Designing a nanobody against a bacterial acylphosphatase

The target was an acylphosphatase from an Acidobacteriota bacterium, a member of a family of small enzymes that hydrolyze acyl phosphates.

Target sequence: MVARRFLITGQVQEVGYRFFVLRAAARHQVLGTVTNHPDGSVEVIAEGDRQAMADFKNDLATGPMMAEVTDIDETDIPVTGLFRDFRVDH

Starting nanobody: QVQLVESGGGLVQAGGSLRLSCAASGRTSSTLMMGWFRQAPGKERESVAAIFWRSGSAHYADSVKGRFTISRDNSKNTVYLQMNSLKPEDTAVYYCAAVDIGRRKSAPALVYWGQGTQVTVSS

The site covered a face of beta strands, including target Arg5, Thr33, His37, Ile45 and the edge from Asp71 to Asp76, together with loop residues between Ile77 and His90. Numbering is sequential along each chain and follows no antibody scheme. Every structure and binding outcome here was computed, and none was measured. All swaps were made in the nanobody, each trial building on the current lead, which at first was the starting design.

Trial 1. Leu32Met + Arg54Lys + Ser57Asp gave a predicted loss. In CDR1, Met32 kept leucine's contacts with target Arg5, Ile45 and Ile77. In CDR2, Lys54 still lay against target His37 but lost arginine's hydrogen bond to it, and Asp57 replaced a hydrogen bond to target Asp89 with a close approach of like charges. The CDR2 changes looked the likelier causes, though neither was isolated.

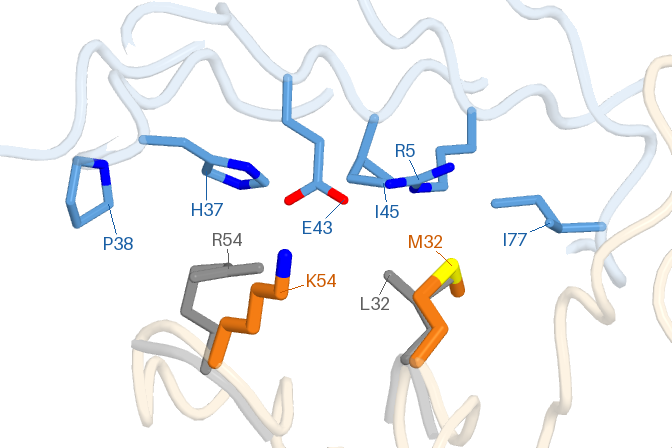
Leu32Met and Arg54Lys near target Arg5, His37, Ile45 and Ile77, with old side chains in gray, new ones in orange and target residues in blue. Throughout, dashed lines are the polar contacts of just the one model drawn; the text goes by what most predictions agree on, which may be fewer bonds.

Trial 2. With Leu32Ile + His59Ala + Val99Leu, computed binding went down sharply. Ile32, branched closer to the backbone than leucine, kept target Arg5 but lost Ile45 and Ile77. Ala59 in CDR2 reached target Leu82 but no longer Phe83. Leu99 in CDR3 added target Ile77 to its Pro78 contact, which apparently could not offset the hydrophobic packing lost elsewhere.

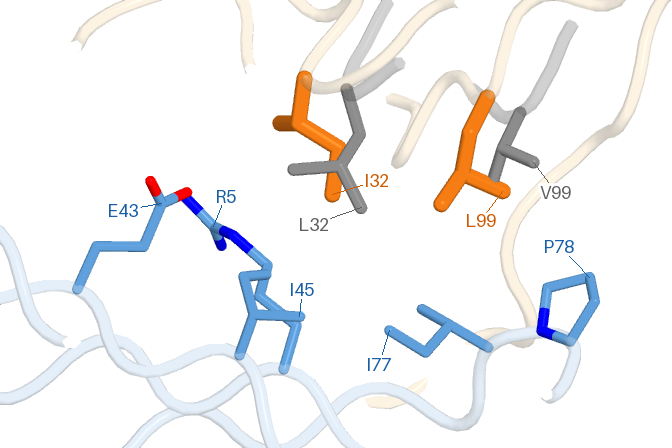
Leu32Ile and Val99Leu beside target Arg5, Ile45, Ile77 and Pro78.

Trial 3. Ser55Phe + Ile101Tyr + Pro108Leu came out far behind in the prediction. In CDR2, Ser55 had only grazed target Asp89 and His90, and Phe55 settled against Thr35 instead. In CDR3, Tyr101 kept target Arg5 but lost Thr75, while Leu108 stayed as marginal as proline. Binder Ser106 lost its backbone hydrogen bond to target Asp73, and binder Ala107 gained one to Asp76. The bulkier residues may have shifted the loop, but no single swap could be blamed.

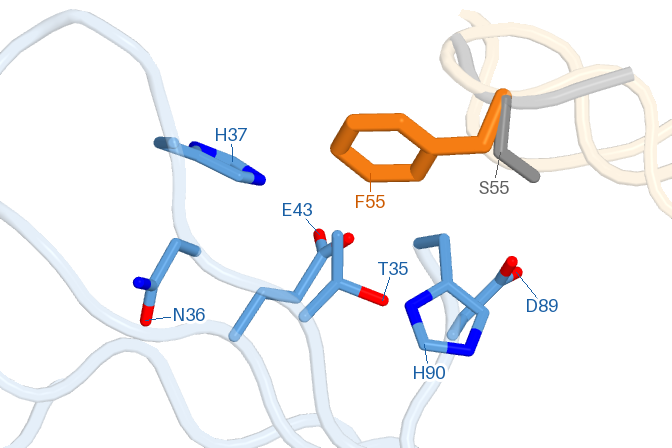
Ser55Phe among target Thr35, His37, Asp89 and His90.

Trial 4. Lys105Asn left computed binding about the same. This CDR3 lysine had formed a salt bridge with target Asp71 and rested against Asp73, whereas Asn105 made a backbone hydrogen bond to Asp73. The salt bridge therefore seemed replaceable, as ion pairs exposed to water often are.

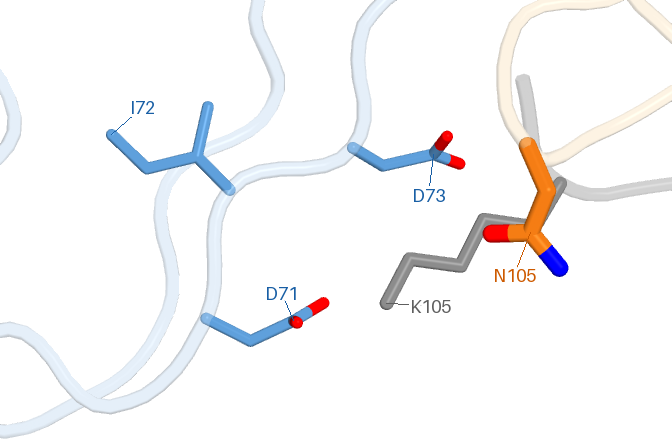
Lys105Asn beside target Asp71 and Asp73.

Trial 5. The predicted effect of Arg54Gln + Lys105Asn + Val111Tyr was negative. Gln54, like lysine before it, touched target His37 without the hydrogen bond. Asn105 this time hardly met target Asp73, and binder Ser106 lost its bond to that residue. Tyr111 in CDR3 kept valine's contact with target Pro78. Since Lys105Asn had been neutral alone, suspicion fell on the other swaps or on the combination.

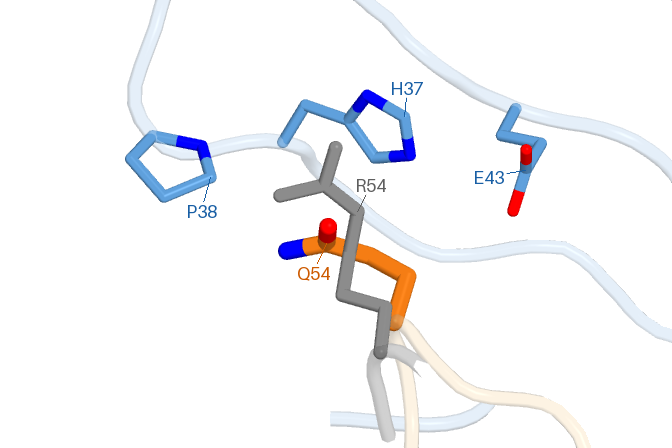
Arg54Gln near target His37, Pro38 and Glu43.

Trial 6. Ser55Thr produced a predicted gain. Where serine had been at the fringe of contact, threonine hydrogen-bonded to target Asp89 and packed against Asp89 and His90. Its extra methyl group probably added surface and helped orient the hydroxyl. Framework Ser47 also gained packing against target Thr80. This variant became the current lead.

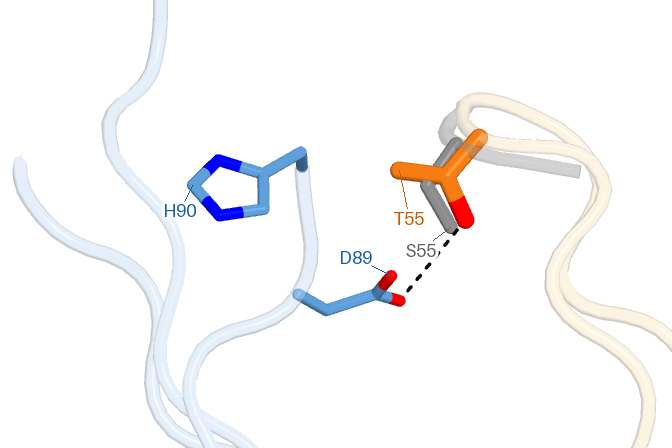
Ser55Thr beside target Asp89 and His90.

Trial 7. Ala107Tyr made no real difference to the prediction. Alanine in CDR3 had just brushed target Thr75, while tyrosine lay across Glu74, Thr75 and Asp76, and binder Ile101 lost its Thr75 contact. Covering more of this polar edge brought no evident net benefit.

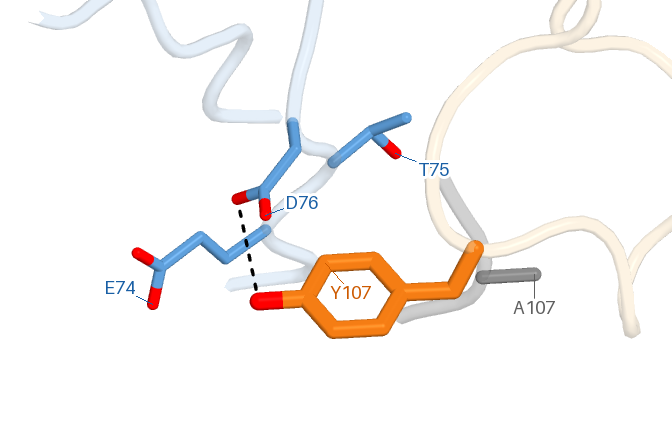
Ala107Tyr along target Glu74, Thr75 and Asp76.

Trial 8. After Ser106Asp, computed binding held roughly steady. Asp106 in CDR3 kept the backbone hydrogen bond to target Asp73 and added a bond to the backbone of Glu74, but it also brought a negative charge close to Asp73. These effects may have cancelled. Binder Ser47 lost its packing against target Thr80.

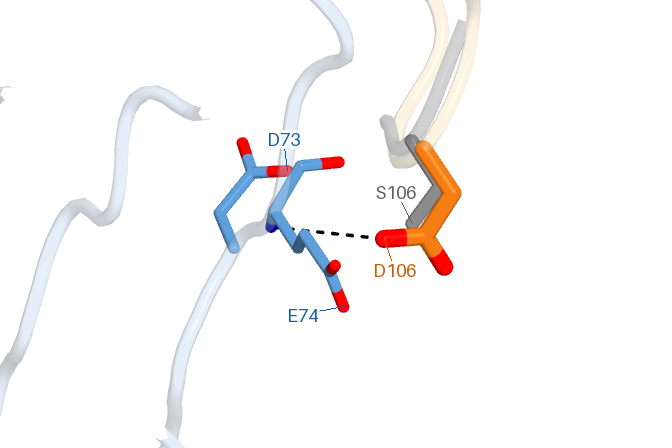
Ser106Asp next to target Asp73 and Glu74.

Trial 9. Val99Gln + Ser106Tyr + Val111Ile caused a large predicted loss. The valines had both packed against target Pro78, and Ser106 had bonded to target Asp73. The variant could not be placed reliably on the target, so there were no new contacts to explain the result or to separate the swaps.

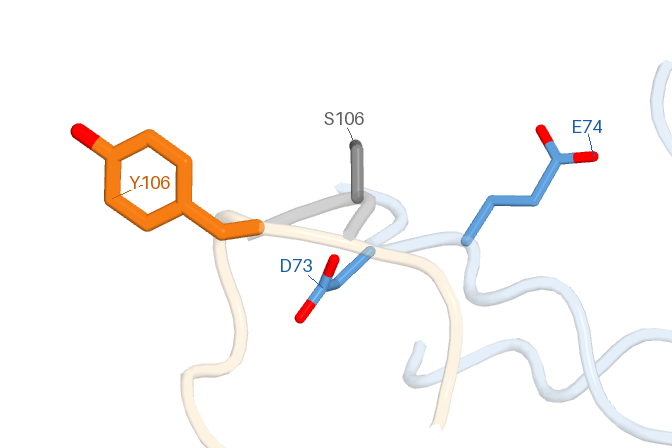
Ser106Tyr, laid onto the earlier design's pose, near target Asp73 and Glu74.

Trial 10. Ala109Ile made the nanobody much less likely to bind, by the model. Ala109 in CDR3 had formed a backbone-to-backbone hydrogen bond with target Asp76 while touching Ile77. Isoleucine packed against target Thr75 and Ile77, but the bond disappeared. Binder Ile101 also lost target Thr75, and Val111 lost Pro78, although Met33 gained Thr80. The larger side chain probably propped the loop away from the strand edge.

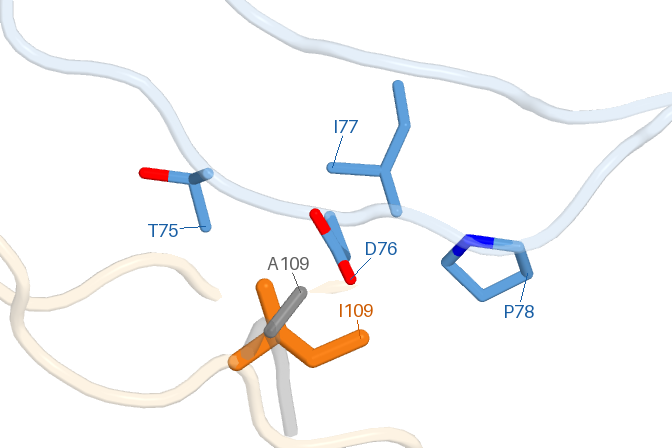
Ala109Ile beside target Thr75, Asp76, Ile77 and Pro78.

Trial 11. The predicted effect of Ile101Val was neutral. The shorter residue kept target Arg5 and gave up Thr75. Elsewhere, binder Arg54 gained a hydrogen bond to the backbone of target Asn36, and binder His59 lost target Leu82. Contact with Thr75 did not appear essential.

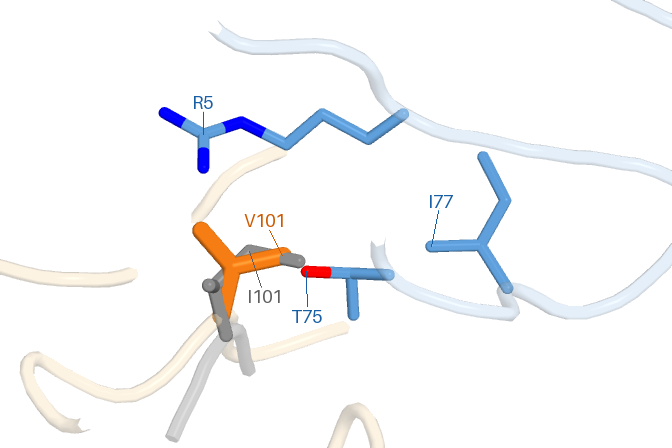
Ile101Val near target Arg5, Thr75 and Ile77.

Trial 12. His59Val + Ile101Leu + Ser106Gly came out ahead in the prediction. Val59 retained histidine's contacts with target Leu82 and Phe83, and Leu101 retained isoleucine's with target Arg5 and Thr75. Gly106 gave up the backbone bond to target Asp73, and binder Ser47 lost its packing against target Thr80. The contacts did not explain the gain. Valine may suit its greasy partners better than histidine, but no swap was isolated. All three were carried into the current lead.

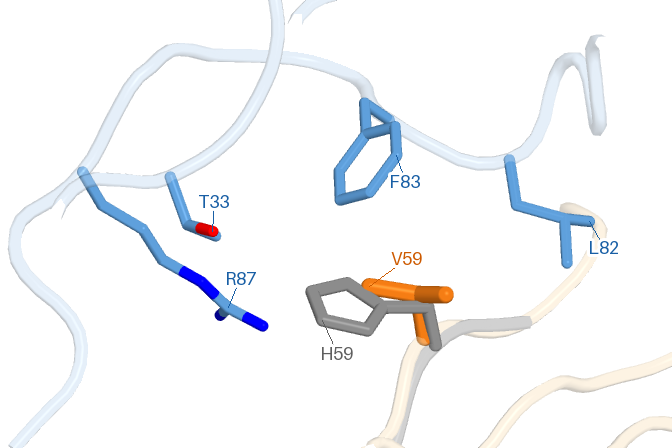
His59Val near target Thr33, Leu82, Phe83 and Arg87.

Trial 13. Leu32Phe sent computed binding down. In the current lead, leucine touched target Ile45 and Ile77, and phenylalanine kept both while adding Arg5. The contacts alone did not account for the loss, though a rigid ring may fit this patch less comfortably.

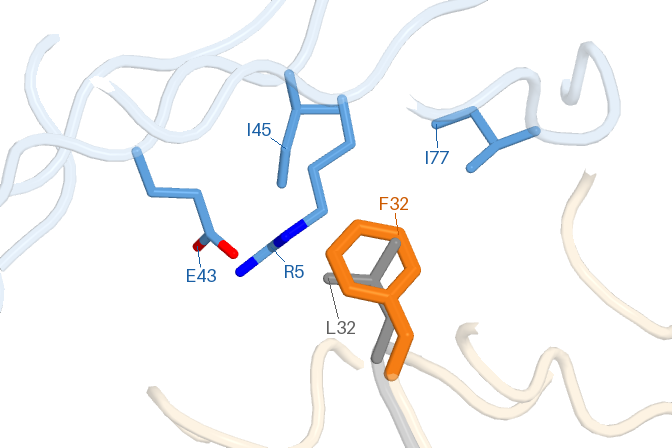
Leu32Phe among target Arg5, Glu43, Ile45 and Ile77.

Trial 14. For Ala50Ser + Ser57Ala + Val111Asn, the predicted effect was strongly negative. Position 50 in CDR2 stayed on the margin, near target Leu82. Ala57 lacked the hydroxyl that had bonded to target Asp89, and binder Thr55 lost its hold on Asp89 too. Asn111 still touched target Pro78, but set a polar amide against a nonpolar ring. Either the loss at Asp89 or this mismatch could have contributed.

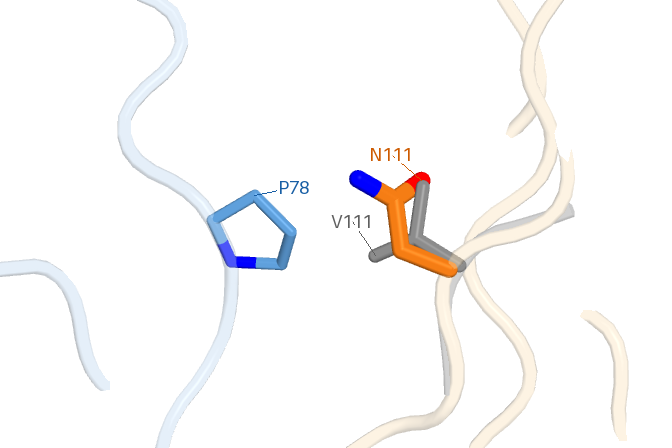
Val111Asn beside target Pro78.

Trial 15. Arg54Pro fell behind in the prediction. Arginine had packed against target His37 and hydrogen-bonded to it, whereas proline made no lasting target contact. Binder Leu32 picked up target Arg5, evidently without compensating. This single swap supported the earlier suspicion that the His37 interaction mattered, although proline may also have constrained CDR2.

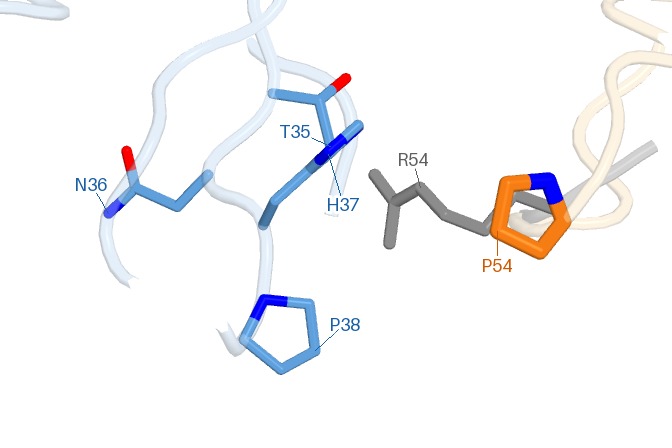
Arg54Pro near target Thr35, Asn36, His37 and Pro38.

Trial 16. Computed binding dropped steeply with Leu101Arg. Leucine had packed against target Arg5 and Thr75, while arginine lost that packing and put its positive charge near Arg5. Binder Leu32 shifted from target Ile45 and Ile77 to Arg5, and binder Thr55 lost packing against target Asp89, though Val99 gained Ile77. Charge repulsion probably disturbed the wider interface.

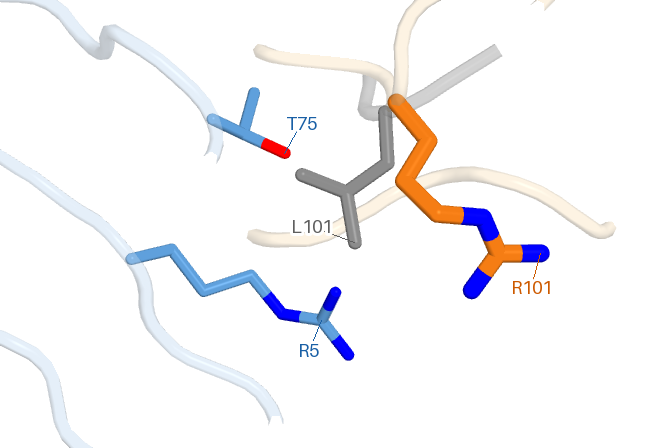
Leu101Arg beside target Arg5 and Thr75.

Trial 17. Thr55Glu led to a predicted loss. Glutamate hydrogen-bonded to and packed against target Thr35, but abandoned threonine's interactions with Asp89. Its carboxylate also lay close to target Glu43 and Asp89, so the new bond probably came at too high an electrostatic price.

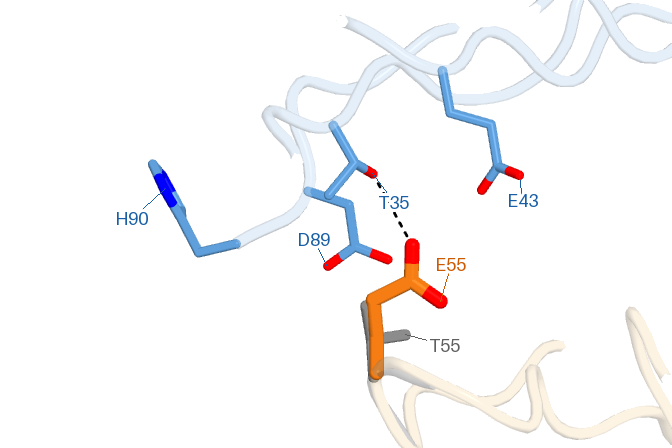
Thr55Glu among target Thr35, Glu43, Asp89 and His90.

Trial 18. Pro108Ile left the prediction essentially unchanged. Proline had only skimmed target Thr75 and Asp76. Isoleucine packed against Asp76, and binder Ser47 regained its packing against target Thr80. As at position 107, extra bulk along this polar edge seemed to offer little.

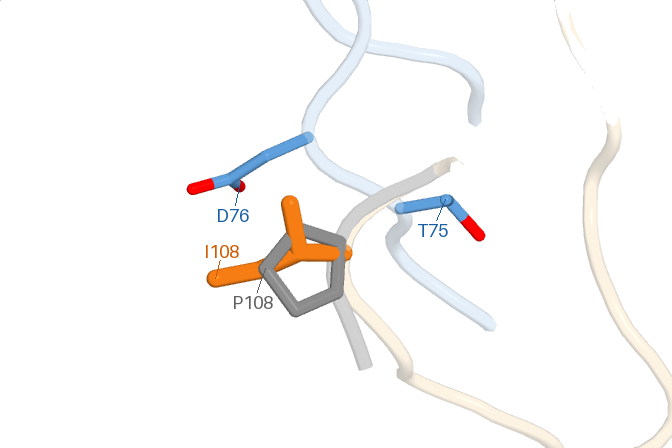
Pro108Ile next to target Thr75 and Asp76.

Trial 19. With Phe52Leu, computed binding went up. Phenylalanine in CDR2 had touched target Ile45 and Phe83, while leucine kept Ile45 and exchanged Phe83 for Thr33. Binder Leu32 gained target Arg5, Met33 gained Ile45, and Thr55 gained His90. The smaller side chain may have let its neighbors settle closer to the target. The swap was kept.

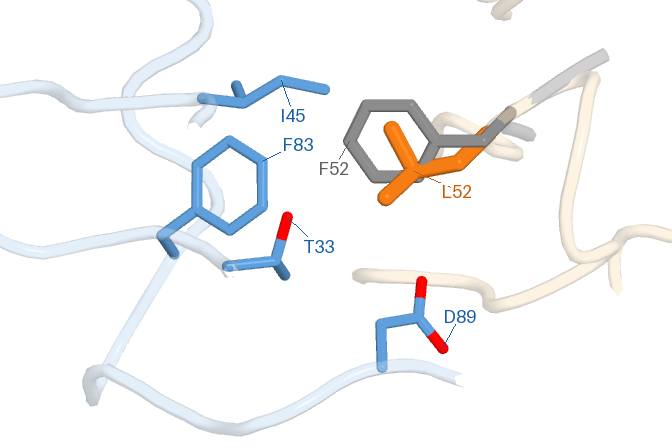
Phe52Leu among target Thr33, Ile45, Phe83 and Asp89.

The best design overall carried Phe52Leu + Ser55Thr + His59Val + Ile101Leu + Ser106Gly. It came out far ahead of the starting nanobody in the prediction, with a confidently modelled interface.

Final nanobody: QVQLVESGGGLVQAGGSLRLSCAASGRTSSTLMMGWFRQAPGKERESVAAILWRTGSAVYADSVKGRFTISRDNSKNTVYLQMNSLKPEDTAVYYCAAVDLGRRKGAPALVYWGQGTQVTVSS

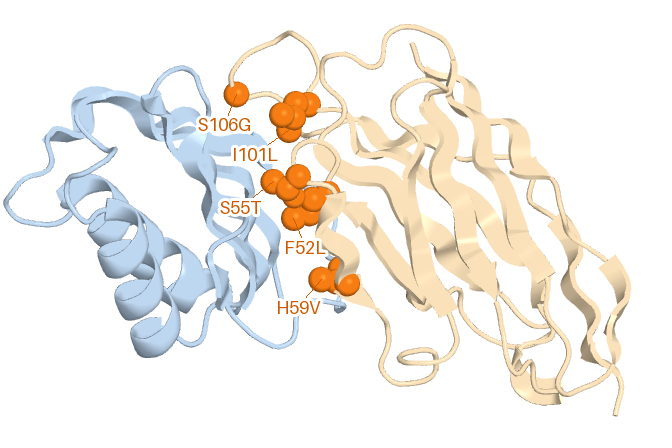
The whole final complex, with the target in pale blue, the binder in pale orange and the side chains that differ from the start as orange spheres.

For this target, the predictions favored medium-sized aliphatic side chains over the nonpolar parts of the site. Binder Leu32 and Leu52 covered target Ile45 and its surroundings, Val59 met Leu82 and Phe83, and Leu101 lay against Arg5. Leucine fared better than phenylalanine at both 32 and 52. Binder Val99 and Val111 flanked target Pro78, although neither was changed alone.

Among the polar contacts, the predictions favored binder Arg54 at target His37, and small hydroxyl-bearing residues, Thr55 and Ser57, at target Asp89. They also favored a small residue at binder position 109, allowing backbone pairing with target Asp76. Framework Ser47 and Asp62 bonded to target Thr80 and Arg84 in both the first and final designs, but were never varied. Binder positions 105 to 108 tolerated single swaps with little predicted change.

The changes to avoid, by the model, were positive charge facing target Arg5, negative charge near target Asp89 and Glu43, bulk at binder position 109, and loss of the hydrogen bond to target His37.